The target was a DUF4160 domain-containing protein from Desulfovibrionaceae.

Target sequence: MGTIKRFGKVRLAVFGGEHGRAHFHLAGPGFQCSLDLETLEMLASDAPPAVLRQVREWARANHDVIMAAWEEWNE

Starting nanobody, numbered sequentially along the chain: QVQLQESGGGLVQAGGSLRLSCAASGSISSINVMGWYRQAPGKQRELVAAISRKGGTYYANSVKGRFTISRDNAANTVYLQMNSLKPEDTAVYYCNVKDLRNYENIDDYWGQGTQVTVSS

Co-folded model of the target and the binder:
């Protein structure tokens, strides 16, 4: 598992040893969730809408970083 | 330090093709991703395409099916084949290399940019 980016108290991380569609995780005050890397759709749990907007904007601009982390730890 | 040398930009008619290339020199870790960003006047820089050292690729939706990214790991060179160009593709294209040795402190390298202009 490794932290890729921090948004204040929110952490974006990619876990190792996972299978299926590439995805990443968010953890923050009072929530945890996961998002599909390709579509950025919520796969599990929930997150504040403002956090999701910020994270999705960053992830679109930095898809390359998240993609490379997924490959390193899961492929 | 990493230095990037871009080439291949220019003026082309809509429907035409261009091939961008970018050679990286210097010391890059084995964990890296190379790619192309673009910035049109008055817009934010956007990721166009990226390719990891292991060959995984990403394309922005606006370029899928028209652009192809590739890399030569031995030469540390990344290429962008741009086909079926549209006026909307007009932008400065920047080569980018990210050294991912430390994800919380990414060493981010950029080329000087090369202008691509697509006339209708």
């Amino acid at each position: 598992m490794g932290t890729i980016k921090r948004f204040g108290k929110v952490r974006l991380a990619v876990f190792g040893g996972e299978h299926g569609r590439a995805h990443f995780h968010l953890a923050g005050p009072g929530f945890q969730c996961s998002l599909d890397l390709e579509t950025l759709e919520m796969l599990a749990s929930d997150a504040p809408p403002a956090v999701l907007r910020q994270v999705r904007e960053w992830a679109r601009a930095n898809h390359d970083v998240i993609m490379a982390a997924w490959e390193e730890w899961n492929e | 330090q990493v230095q990037l040398q871009e080439s291949g930009g220019g003026l082309v008619q809509a429907g035409g093709s261009l091939r961008l290339s970018c050679a990286a020199s210097g010391s890059i870790s084995s964990i890296n991703v190379m790619g192309w960003y673009r910035q049109a006047p008055g817009k934010q820089r956007e990721l166009v395409a990226a390719i990891s050292r292991k060959g995984g690729t990403y394309y922005a939706n606006s370029v899928k099916g028209r652009f192809t990214i590739s890399r030569d790991n031995a030469a540390n060179t990344v290429y962008l084949q741009m086909n079926s160009l549209k006026p909307e593709d007009t932008a400065v294209y920047y080569c980018n290399v990210k050294d991912l040795r430390n994800y919380e402190n990414i060493d981010d390298y950029w080329g000087q940019g090369t202008q691509v202009t697509v006339s209708s």

All structures and outcomes below were computed rather than measured, and remain unverified predictions.

The first variant put threonine in place of Ser52, a residue in the binder's CDR2 that hydrogen-bonded to the target's Glu71. With this substitution, the nanobody was predicted to bind more strongly than the starting design. Thr52 kept the hydrogen bond and also rested against the target's Met67, Ala68 and Glu71. Elsewhere, the binder's Tyr58 gained contact with Met67, while its Tyr37 lost a hydrogen bond to the target's Asp64. Threonine's extra methyl group probably filled space along the target helix without sacrificing the hydroxyl. This variant became the working design.

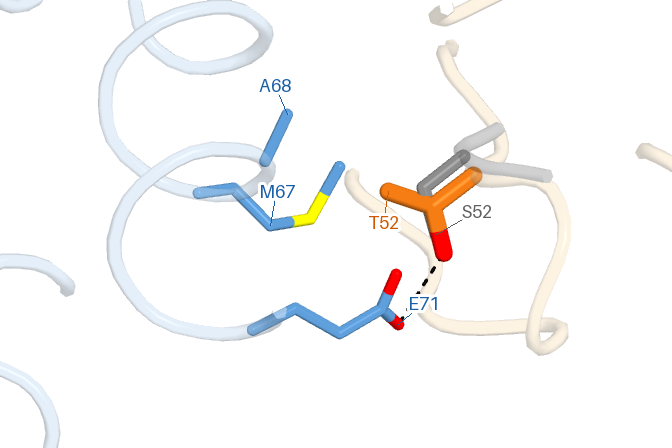
Threonine (orange) in place of Ser52 (gray), with the target's Met67, Ala68 and Glu71 in blue. Each close-up shows one of several predicted models, with close polar atoms joined by dashes; the text goes by what most predictions agree on, which may be fewer bonds.

Next came serine in place of Asp108, a CDR3 residue with no lasting contact with the target. This was modelled as an affinity-enhancing change. Ser108 had no stable partner either, but the binder's Tyr37 gained a hydrogen bond to the backbone of the target's Ala61, and its Leu47 met the target's His63. Local contacts did not explain the gain, although removing a negative charge may have suited an acidic target surface or shifted the loop. The substitution was carried forward.

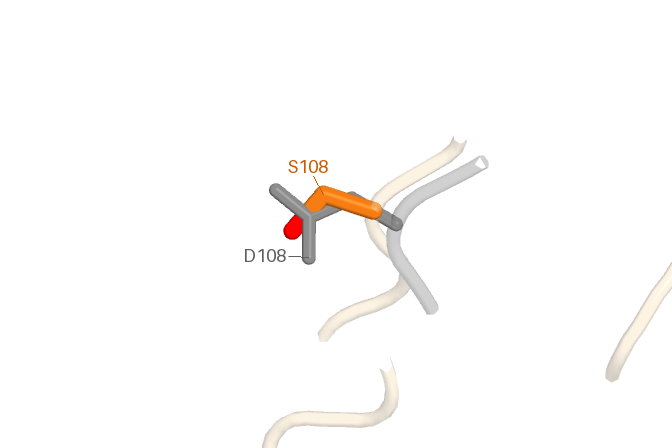
Serine in place of Asp108, with no target residue near enough to be drawn.

Arginine was then tried in place of Lys54 in CDR2, which lay against the target's Glu71. Relative to the working design, this was predicted to be neutral for binding. Arg54 kept that contact and added a hydrogen bond to the backbone of the target's Glu75. Either long, positive side chain apparently suited this acidic neighbourhood, and the added bond brought no evident benefit. Lys54 was retained.

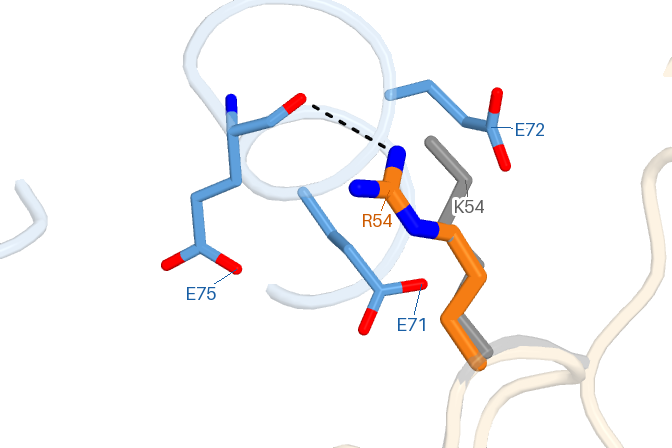
Arginine in place of Lys54, beside the target's Glu71, Glu72 and Glu75.

Another variant had threonine in place of Tyr103 in CDR3. The tyrosine nestled among the target's Ile4, Val65, Ala69 and Trp73, and hydrogen-bonded to Glu72 and the backbone of Ala69. The substitution amounted to a downgrade in predicted binding. Thr103 still touched Ile4 and Trp73 and bonded to the backbone of the target's Thr3, but no longer reached Val65, Ala69 or Glu72. New contacts from the binder's Val33, Tyr37 and Lys54 did not compensate. A short side chain probably could not span the hydrophobic patch between strand and helix as the ring had. Tyr103 stayed.

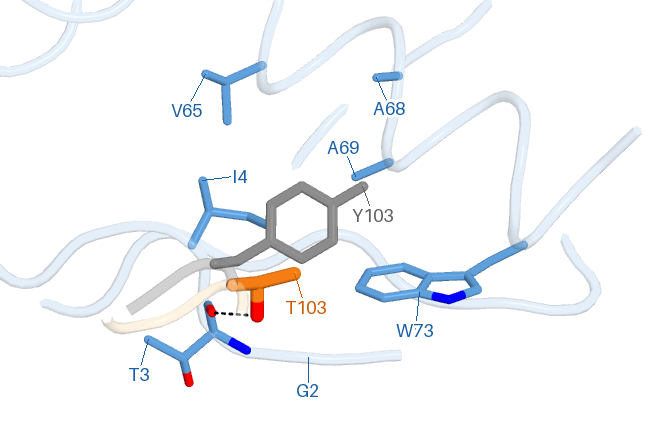
Threonine in place of Tyr103, with target residues including Thr3, Ile4, Val65, Ala69 and Trp73.

Arginine in place of Tyr103 followed, again replacing the ring that touched the target's Ile4, Val65, Ala69 and Trp73. Edited this way, the binder was expected to bind far less strongly than the working design. Arg103 retained only the contact with Trp73. The binder's Leu100 traded the target's Val65 for Ala68, and its Val33 and Tyr37 gained contacts. Length was apparently no substitute for an aromatic ring, and placing a charge among nonpolar residues probably added a cost. The variant was set aside.

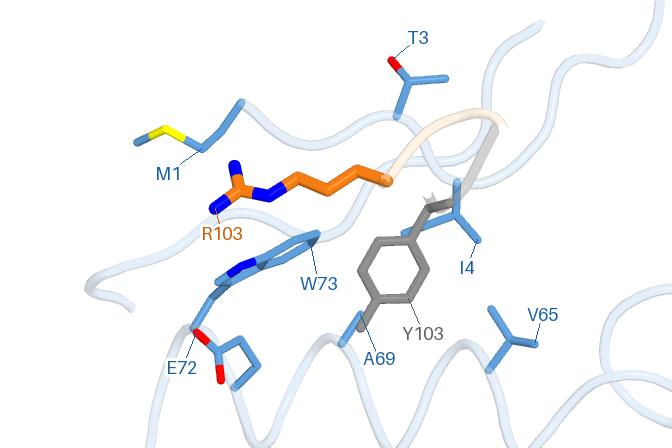
Arginine in place of Tyr103, with target residues including Ile4, Val65, Ala69, Glu72 and Trp73.

In CDR2, asparagine was put in place of Tyr58, which leaned on the target's His63 and Met67. The change was computed to be affinity-neutral. Asn58 touched only His63, and the binder's Tyr37 and Leu47 lost contacts. Meanwhile, its Arg53 formed a salt bridge with the target's Glu72, and its Lys54 touched Glu72 and bonded to the backbone of Glu71. These gains and losses may have cancelled out. The working design kept Tyr58.

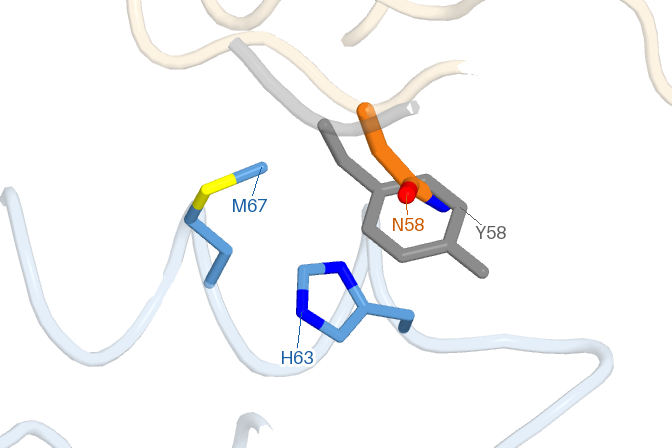
Asparagine in place of Tyr58, near the target's His63 and Met67.

The next variant carried alanine in place of Asn96, a CDR3 residue that only grazed the target's Asp64. Compared with the working design, this was predicted to be detrimental to binding. Ala96 made no persistent contact, and the binder's Tyr37 switched its hydrogen bond from the backbone of the target's Ala61 to Asp64. So slight a lost contact did not readily explain the result; the asparagine may have helped organise the polar groups around Asp64. Asn96 was kept.

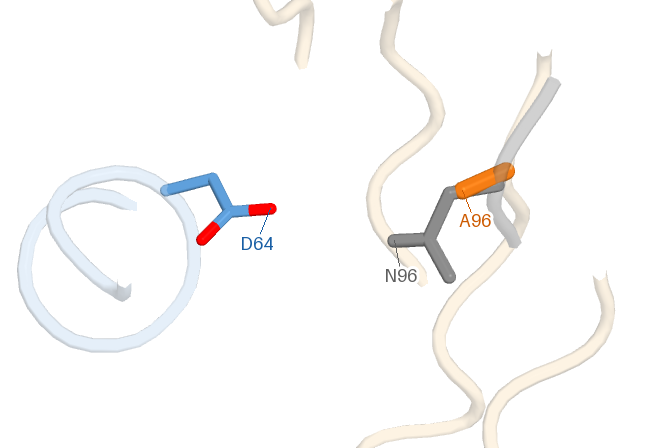
Alanine in place of Asn96, with the target's Asp64.

Serine was then put back in place of Thr52, which in the working design touched the target's Ala68 and Glu71 and hydrogen-bonded to the latter. The predicted change in binding was a decrease. Ser52 preserved the hydrogen bond but lost the packing, and the binder's Tyr58 parted from the target's Met67. A salt bridge between the binder's framework Lys64 and the target's Glu38 did not make up the difference. This supported the inference that the methyl group mattered, and Thr52 remained.

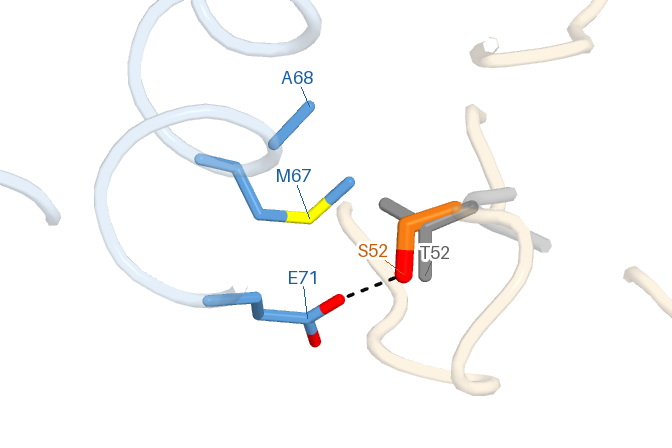
Serine in place of Thr52, with the target's Met67, Ala68 and Glu71.

In CDR1, asparagine went in place of Val33, whose nonpolar side chain sat against the target's Asp64. The model rated this an upgrade to binding. Asn33 stayed against Asp64 and hydrogen-bonded to both its side chain and its backbone. The binder's Arg53 also gained a salt bridge with the target's Glu72, while its Leu47 lost touch with His63 and Asp64. An amide can donate hydrogen bonds where valine's side chain cannot, which probably made it a better neighbour for a carboxylate. Asn33 joined Thr52 and Ser108 in the working design.

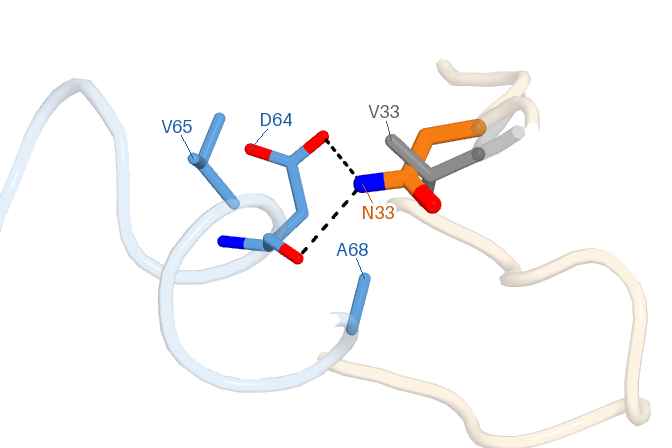
Asparagine in place of Val33, beside the target's Asp64, Val65 and Ala68.

Tyrosine was tried in place of Gly56, a CDR2 residue whose backbone hydrogen-bonded to the target's Glu71. With this substitution, the nanobody was predicted to bind much less strongly. Tyr56 lay against the target's Met67 and Glu71, but the backbone bond disappeared, as did the contact between the binder's Tyr58 and Met67. Glycine probably allowed a close approach or a loop shape that a bulky ring disrupted. Gly56 was retained.

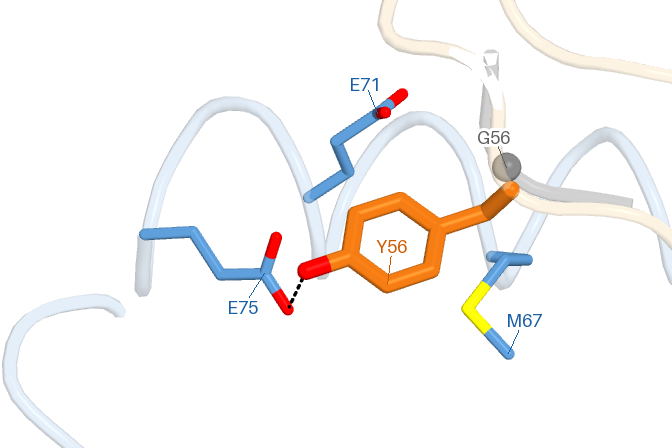
Tyrosine in place of Gly56, with the target's Met67, Glu71 and Glu75.

Proline in place of Thr52 replaced the CDR2 side chain that touched the target's Ala68 and hydrogen-bonded to Glu71. This was modelled as a strongly affinity-reducing change. Pro52 contacted the target's Met67 and Ala68, and the binder's Leu47 returned to Asp64, but position 52 no longer engaged Glu71. Proline has neither a hydroxyl nor a backbone NH to donate, and its ring may also have strained the loop. The working design was unchanged.

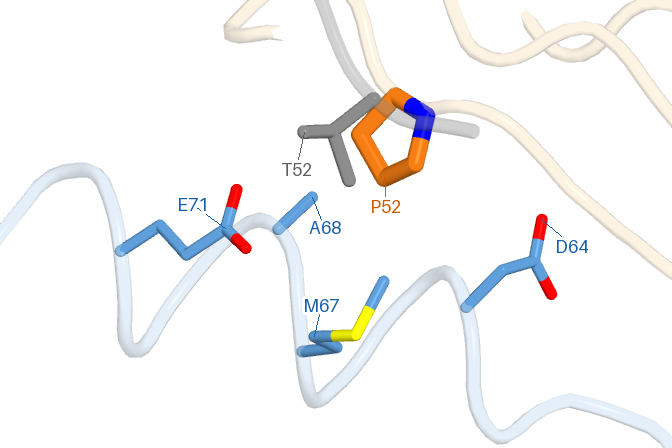
Proline in place of Thr52, with the target's Asp64, Met67, Ala68 and Glu71.

Lysine was next put in place of Arg53, the CDR2 residue that formed a salt bridge with the target's Glu72. Against the working design, this was expected to be neutral for binding. Lys53 had no lasting contact, while the binder's Tyr103 picked up a hydrogen bond to Glu72. The salt bridge may have been worth little, or the new bond may have offset its loss. Arg53 stayed.

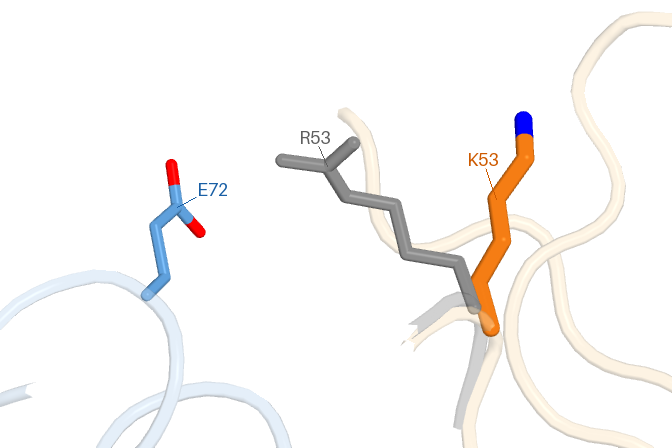
Lysine in place of Arg53, near the target's Glu72.

Methionine in place of Arg53 removed the positive charge that paired with the target's Glu72. The computed change in binding was essentially none. Like lysine, Met53 found no stable partner, and the binder's Tyr103 again bonded to Glu72. Since charged and uncharged side chains fared alike, the charge at this position appeared dispensable. The substitution was not carried forward.

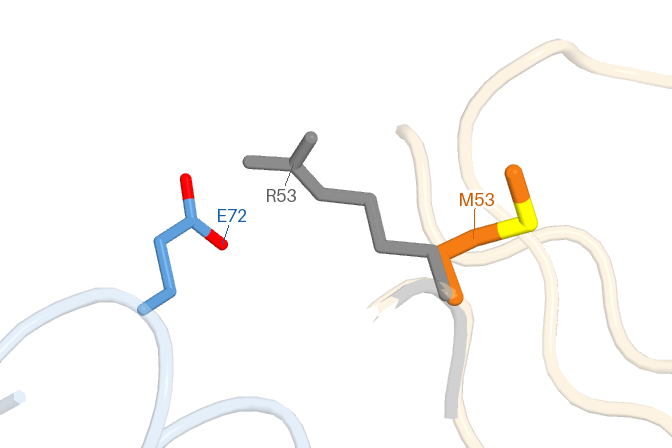
Methionine in place of Arg53, near the target's Glu72.

Histidine was then tried in place of Thr52, which sat against the target's Ala68 and Glu71 and hydrogen-bonded to that glutamate. This came out as a large downgrade in predicted binding. His52 touched Ala68, Glu71 and Glu72, but its hydrogen bond went to Glu72 instead. The binder's Asn33 lost its packing and side-chain bond with the target's Asp64, and its Tyr37 lost the bond to Ala61, although its Leu47 regained Asp64. The ring was probably too large, disturbing contacts further along the helix. Of the residues tried here, only threonine combined packing with a bond to Glu71, and it was kept.

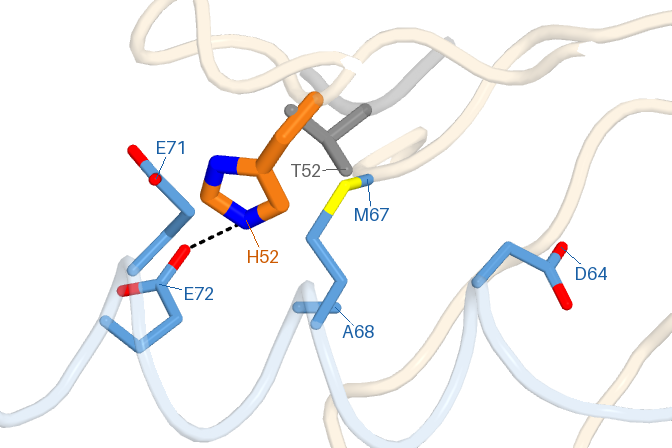
Histidine in place of Thr52, with the target's Asp64, Met67, Ala68, Glu71 and Glu72.

In CDR1, arginine went in place of Ile31, which rested on the target's Glu72. So edited, the binder was predicted to bind about as strongly as the working design. Arg31 formed a salt bridge with Glu72, while the binder's Leu100 lost contact with the target's Val65. That loss, or the cost of stripping water from the charges, may have cancelled the benefit of the ion pair. Ile31 remained.

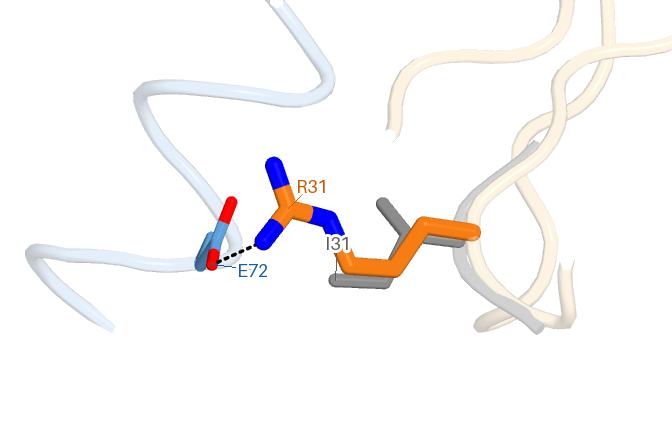
Arginine in place of Ile31, beside the target's Glu72.

Tyrosine was put in place of Lys54 in CDR2, which by then hydrogen-bonded to the backbone of the target's Glu71. The change was computed to be sharply affinity-reducing. The variant could not be placed reliably on the target, so its contacts offered no explanation. Given that arginine had been tolerated, this acidic region may have preferred a flexible, positive side chain to a rigid ring. Lys54 was retained.

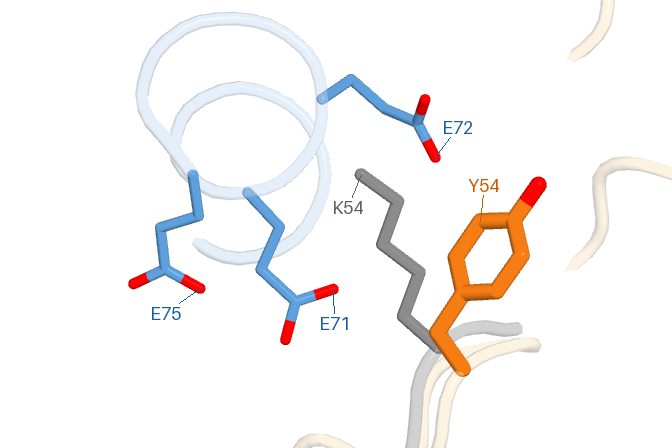
Tyrosine in place of Lys54, laid onto the working design's pose, with the target's Glu71, Glu72 and Glu75.

The best design overall carried asparagine in place of Val33, threonine in place of Ser52 and serine in place of Asp108. It was predicted to bind far better than the starting nanobody, and its interface was modelled with confidence.

Final sequence: QVQLQESGGGLVQAGGSLRLSCAASGSISSINNMGWYRQAPGKQRELVAAITRKGGTYYANSVKGRFTISRDNAANTVYLQMNSLKPEDTAVYYCNVKDLRNYENIDSYWGQGTQVTVSS

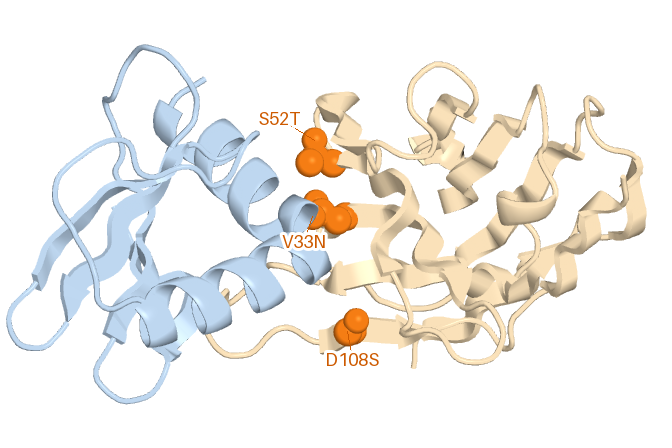
The final complex, with the target in pale blue, the binder in pale orange and the side chains that differ from the start as orange spheres.

The predictions favored a binder that followed the target's helical stretch from Ala61 to Trp73, offering hydrogen bonds to Asp64 and Glu71 while covering the nonpolar surface nearby. At Asp64, they preferred an amide to valine at binder position 33 and to alanine at 96, alongside a salt bridge from the binder's Lys98. At Glu71, they favored threonine's small, branched, hydroxyl-bearing side chain at 52, lysine or arginine at 54, and glycine at 56. The target's patch of Ile4, Val65, Ala69 and Trp73 was best served by the aromatic Tyr103. The binder's Leu100 and Ile106 also covered Val65, and its Glu104 paired with the target's Arg6, though these residues, like Lys98, were never varied. Outside the direct contacts, serine was preferred to aspartate at 108.

Binder positions 31, 53 and 58 tolerated the substitutions tried, and salt bridges to the target's Glu72 made little predicted difference. The predictions argued against a short or charged side chain at 103, proline at 52, and bulky rings at 52, 54 or 56, where new packing, when it appeared, did not repay a lost hydrogen bond to Glu71.